# Reshaping a nanobody against a Rhodothermus transport-associated protein

Let me begin with the surface our nanobody covered: a helix and the neighbouring stretch of strand on a transport-associated protein from Rhodothermus. Every structure and every shift in binding here was computed, and none was checked by experiment.

The target, possibly one domain of the protein: MGRFAFWHRFSKATRADRRLARRLARRIEADRALAEATSVHVYVLEGHVTLYGFVRGEAARRRLLDVVQSVPGVRSVEASLQLLPAEELELVGA

The starting nanobody: QVKLQQSGGGLVQPGGSLRLSCAASESLRNFDSMGWYRQAPGNQRELVATISSSGSTTYADSVKGRFTISRDNAKNTVYLQMNNLEPGDTAVYYCNLELQPSPNTWKIYWGQGTQVTVSS

Backbone model:
């Protein structure tokens, strides 16, 4: 959480918002491609989803946005995602 | 937060027509893409039609020649004119607006959905 936890005002979120946030997190974790390629925080207020963090590769970014917006109850998505290289580097002997 | 309010829809006989409307709480000029999607029970949501900020349109093969997407920037409203409706068009229809305000930022908004039922 660190200093990026300005969303710590959970007292304004409803039980439905918290359930949706958990469902989103589980959906992301259950998708192996996303779980390996993303590190994001999810915040929900009245069906409005905020995402921030990083993703590895354009394909993972599009997949993340598609998965999140497809979950029942999502009214909007606002995402700030830093794109990192998708390619894993093989160590070449010196 | 952008709010989208959908209207239109309802029950119609095969061969009939409906027009769906989606009113945005701010200027449509703020968005890169506007579109309509639909979802029937037990199915995945599918794209129906899009219109870009430049006016370029796309349509799903299943609706080409029957459906027309349009917009009225003065009313901040996106439309879907649906003609020659078939039972297979029965679904909840959702409008969608999307923009990328910077290389790392995306904003995507959905309407509440409206039911279209085509039955004899």

Numbering is sequential along each chain, without an antibody scheme.

At the start, the binder's CDR3 loop and adjoining framework ran alongside the strand. Binder N104, W106, I108 and W110 made backbone hydrogen bonds with target L81, A79, V77 and R75, respectively. Each variant was built on the best design so far, which I call the baseline, and every change was to the binder.

## 1. I108->V

Under I108->V, predicted binding was far worse. This CDR3 isoleucine had rested against target Q69 while its backbone paired with V77. Valine is just one carbon smaller, but the variant could not be placed reliably, so lost packing is only my guess. Isoleucine stayed.

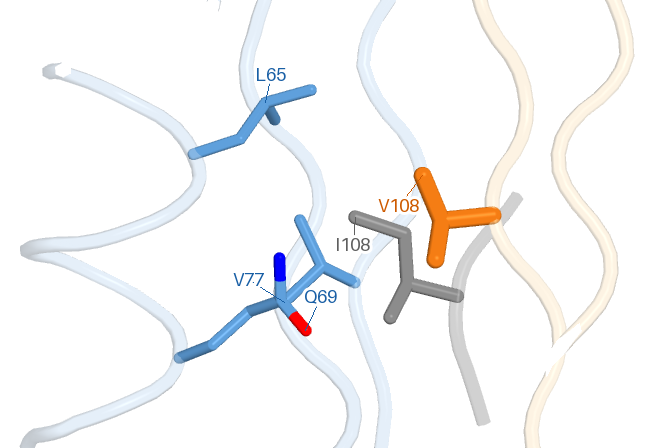
I108->V near target L65, Q69 and V77, with the old side chain gray, the new one orange and target residues blue. Dashes in these pictures mark polar contacts in a single prediction; the discussion ignores those that don't recur across predictions.

## 2. L28->I, S52->T and S54->G

L28->I, S52->T and S54->G yielded a binder predicted to grip more firmly than the baseline. Position 28 lay in CDR1 and the others in CDR2. None touched the target consistently, before or after, so contacts did not explain the gain. All three were carried forward.

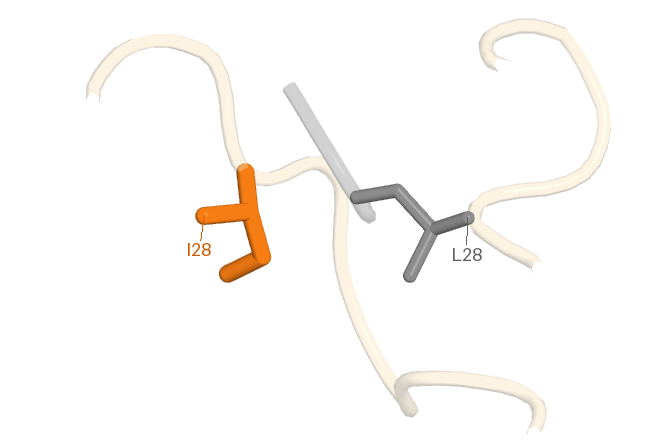
L28->I, with no target residue near enough to draw.

## 3. W106->F and I108->V

If I had to sum up the prediction for W106->F with I108->V in a word, it'd be worse. The smaller ring kept target R61 and L65 but lost L81, while valine kept Q69 but stopped packing against L65 and V77. Binder E98 also lost its salt bridge to target R62, although binder P103 gained a backbone hydrogen bond to R61. Thinner packing may have been responsible, and the baseline stood.

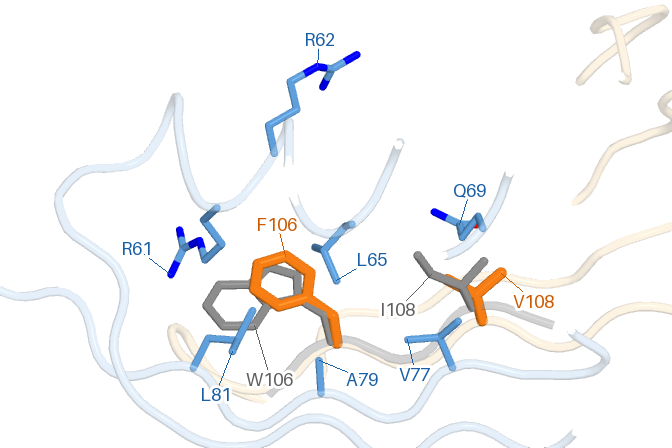
W106->F and I108->V among target R61, L65, Q69, V77 and L81.

## 4. N104->K, K107->Y and Y109->E

For modelled binding, N104->K, K107->Y and Y109->E together were highly detrimental, and were dropped. Along the target strand, binder N104 had contacted L81, while binder K107 had leaned on E78 and Y109 had hydrogen-bonded to it. No trustworthy complex emerged, but removing a positive charge and adding a negative one beside that glutamate plausibly hurt.

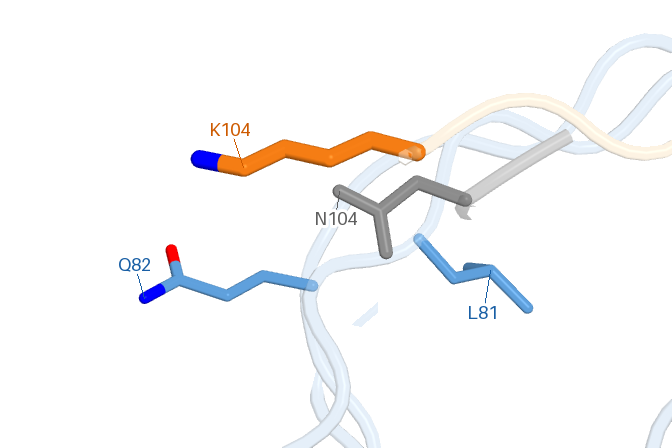
N104->K beside target L81 and Q82.

## 5. N104->T and Y109->F

Put simply, N104->T with Y109->F made the binder stick far less tightly in the prediction, leaving its placement uncertain. Phenylalanine lacks the hydroxyl that tyrosine could offer target E78, and branched threonine might have disturbed the pairing with target L81. I could not separate those effects, and neither change was kept.

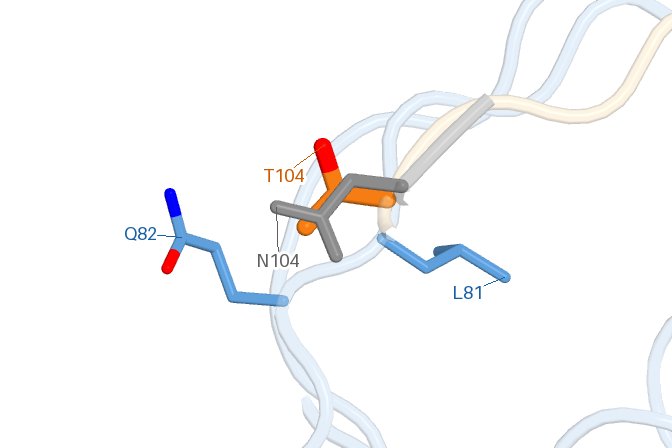
N104->T beside target L81 and Q82.

## 6. Q100->R

A note on Q100->R: computed binding went down sharply. The CDR3 glutamine had no lasting target contact, whereas arginine brought positive charge close to target R61, suggesting repulsion. Elsewhere, binder Q1 stopped packing against target H48, and binder Y109 lost its hydrogen bond to E78. Glutamine stayed.

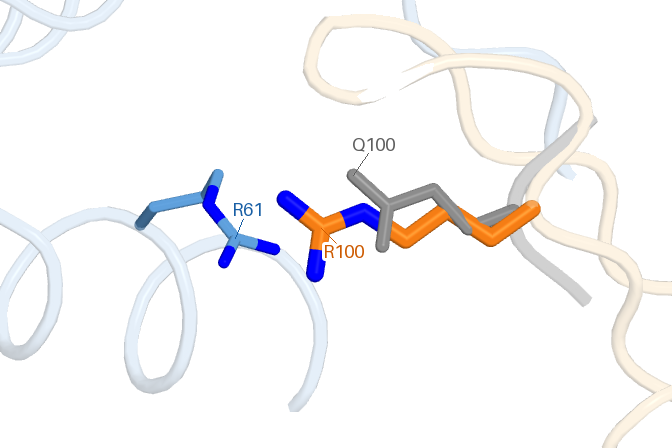
Q100->R near target R61.

## 7. E98->D and T105->K

Under E98->D and T105->K, both in CDR3, expected binding was much worse, so the baseline held. Binder E98 had formed a salt bridge with target R62, and binder T105 had only grazed A79 and S80. Aspartate may have been too short, or lysine poorly accommodated, but there was no dependable structure to consult.

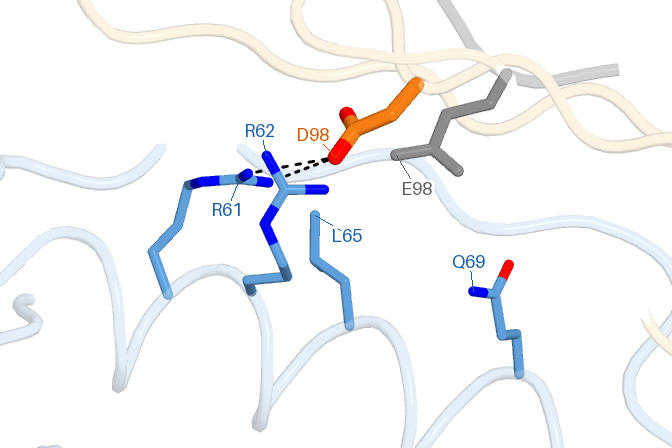
E98->D with target R61, R62, L65 and Q69.

## 8. W106->Y

W106->Y produced a firmer predicted grip than the baseline's, and was carried forward. Tyrosine gave up target L81, kept the packing against R61 and L65, and added a hydrogen bond to R61. Binder P103 and N104 also gained hydrogen bonds to that arginine, and N104 settled against target Q82. My reading is that a ring with a polar tip suited a spot where leucine and arginine sat together.

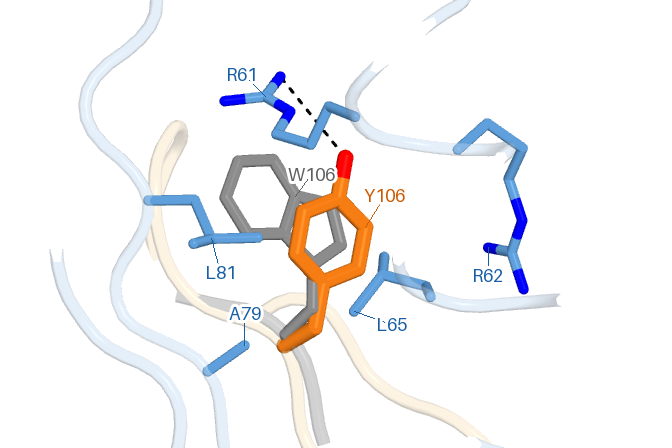
W106->Y among target R61, L65, A79 and L81.

## 9. Q100->E and Y106->W

In a word, the forecast for Q100->E with Y106->W was worse, and by a wide margin. Binder Q100 had just brushed target R61, so a negative charge there might have seemed attractive. But restoring tryptophan removed the tyrosine that bonded to that arginine. With no credible arrangement to inspect, glutamate's share remained unknown, and both changes were discarded.

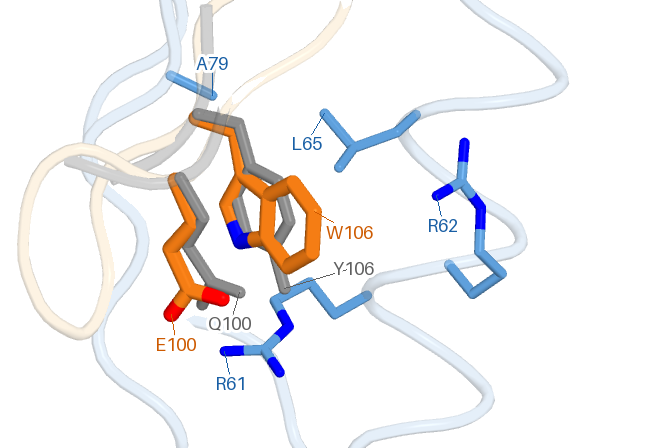
Y106->W and Q100->E near target R61, R62, L65 and A79.

## 10. I108->K

For predicted binding, I108->K was severely detrimental. Isoleucine had nestled among target L65, Q69 and V77, between helix and strand. The variant found no convincing fit, perhaps because burying a charge in this largely nonpolar spot was costly. Isoleucine remained.

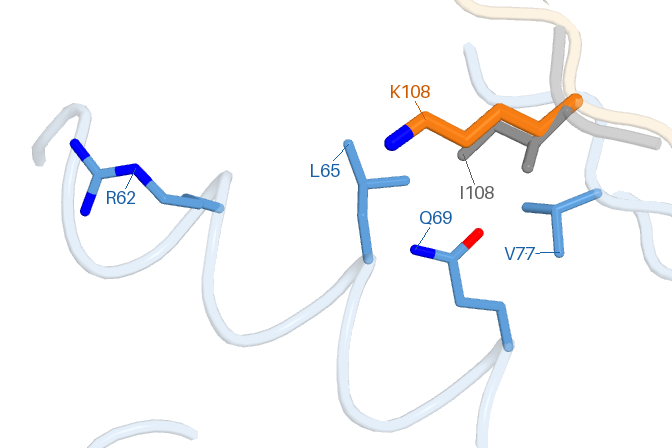
I108->K among target R62, L65, Q69 and V77.

## 11. N104->I and Y106->L

Simply put, N104->I with Y106->L left the modelled binder clinging far less tightly. Backbone pairing survived, but both hydrogen bonds from these positions to target R61 vanished, along with packing against R61 and Q82. Binder I108 also stopped packing against target L65 and V77. Nonpolar replacements apparently served this polar patch poorly, and the baseline stood.

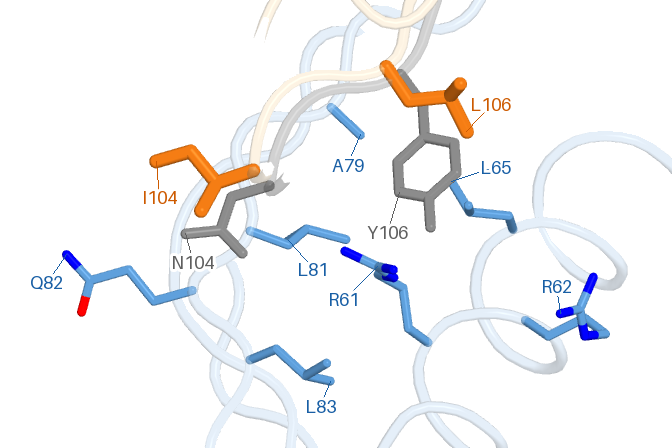
N104->I and Y106->L with target R61, L65, A79, L81 and Q82.

## 12. Y106->P, I108->L and Y109->F

As for Y106->P, I108->L and Y109->F, predicted binding fell steeply, and none was kept. The geometry was unresolved, but proline lacks the backbone amide hydrogen used in strand pairing, which could have mattered opposite target A79. The changes also removed the hydroxyls near target R61 and E78 and shifted the side-chain branching beside V77.

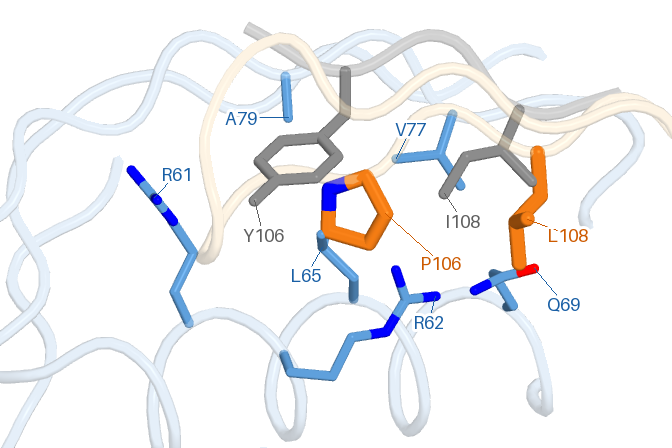
I108->L and Y106->P, overlaid on the earlier design's pose, near target R61, L65, Q69, V77 and A79.

## 13. E98->F, Y106->Q and K107->Y

Under E98->F, Y106->Q and K107->Y, computed binding was far worse. Gone were the acid paired with target R62, the ring against R61 and L65, and the lysine beside E78. No reliable model showed which loss mattered, and the baseline was unchanged.

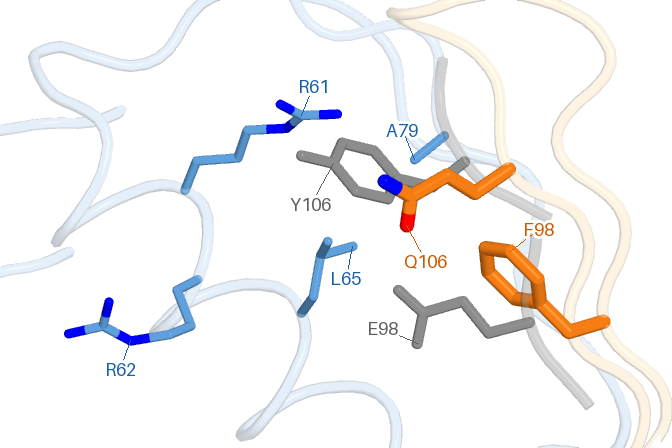
Y106->Q and E98->F near target R61, R62, L65 and A79.

## 14. Y106->V

Y106->V gave a binder expected to hold less firmly than the baseline. Valine still touched target R61 and L65 and paired with A79, but made no hydrogen bond to R61. Binder N104 lost target R61 and Q82, and binder I108 its packing against V77. Tyrosine, which stayed, seemed to help position its neighbours.

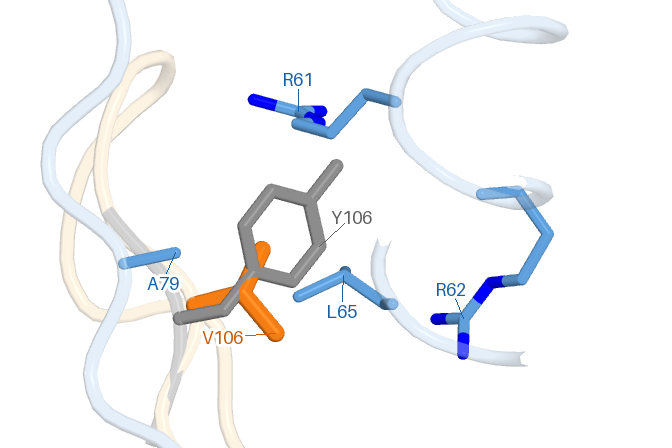
Y106->V beside target R61, R62, L65 and A79.

## 15. N96->R and E98->Y

My word for the prediction on N96->R with E98->Y would be better. At the base of CDR3, asparagine had scarcely reached target Q69, whereas the longer arginine hydrogen-bonded to it. Binder Y98 gave up the salt bridge to target R62 and found no stable partner. Binder Y106 gained packing against target A79, while I108 lost target L65 and W110 its hydrogen bond to Q69. The new bond may have helped, but neither change was tested alone. Both were kept.

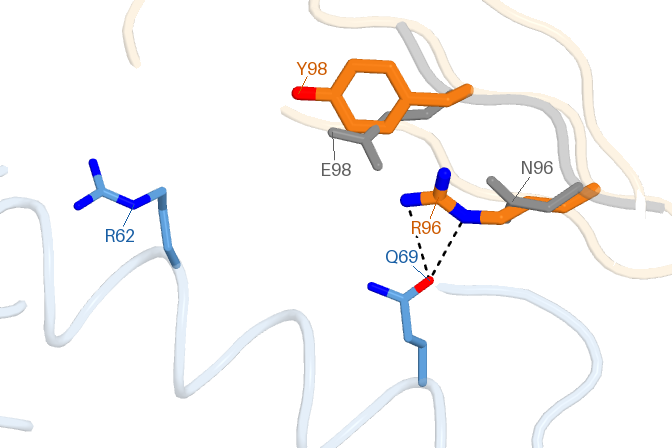
N96->R and E98->Y near target R62 and Q69.

## 16. R96->Q, N104->S and Y106->F

For expected binding, R96->Q, N104->S and Y106->F together were strongly detrimental. Glutamine lost the hydrogen bond to target Q69, serine those to R61 and Q82, and phenylalanine the one to R61. Extra packing against target L65, A79 and L81 apparently could not compensate, and the baseline held.

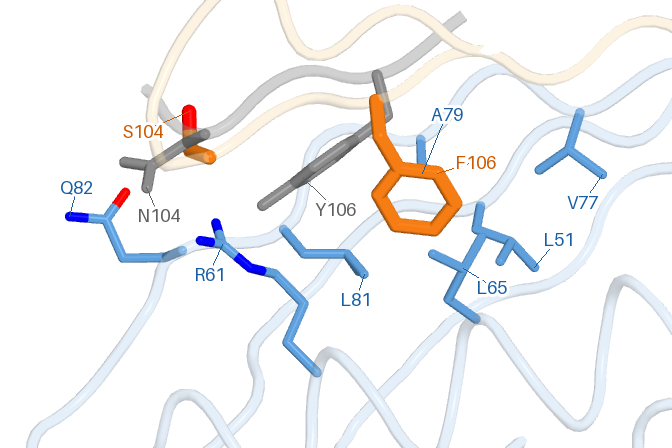
Y106->F and N104->S among target R61, L65, A79, L81 and Q82.

## What this target wants

The best design was variant 15, carrying L28->I, S52->T, S54->G, N96->R, E98->Y and W106->Y. It was predicted to bind far better than the start, with a confidently modelled interface.

Its sequence: QVKLQQSGGGLVQPGGSLRLSCAASESIRNFDSMGWYRQAPGNQRELVATITSGGSTTYADSVKGRFTISRDNAKNTVYLQMNNLEPGDTAVYYCRLYLQPSPNTYKIYWGQGTQVTVSS

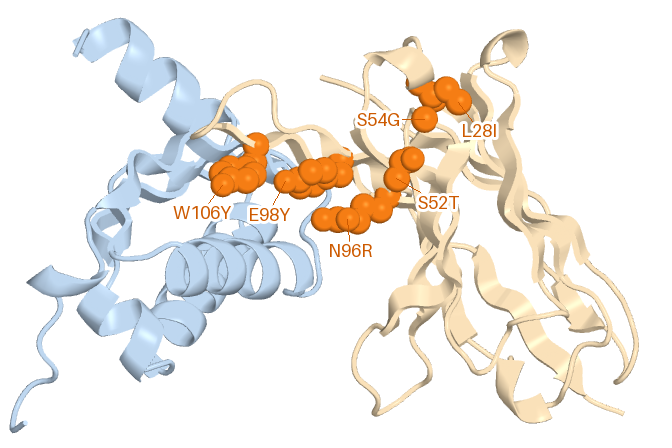
The final complex, with the target pale blue, the binder pale orange and side chains differing from the start as orange spheres.

The predictions favored backbone pairing with the target through binder positions 104, 106, 108 and 110. The clearest side-chain preferences were tyrosine at 106, packing against the helix while hydrogen-bonding to target R61, and nonpolar isoleucine at 108, between helix and strand. Combined changes supported, less directly, asparagine at 104 for target R61 and Q82, tyrosine at 109 for E78, and arginine at 96 for Q69. Binder W110 was never varied, and the salt bridge from position 98 was dispensable, at least alongside R96.

The predictions argued against shrinking or charging position 108, replacing the tyrosine at 106, and placing a positive charge at 100, next to target R61.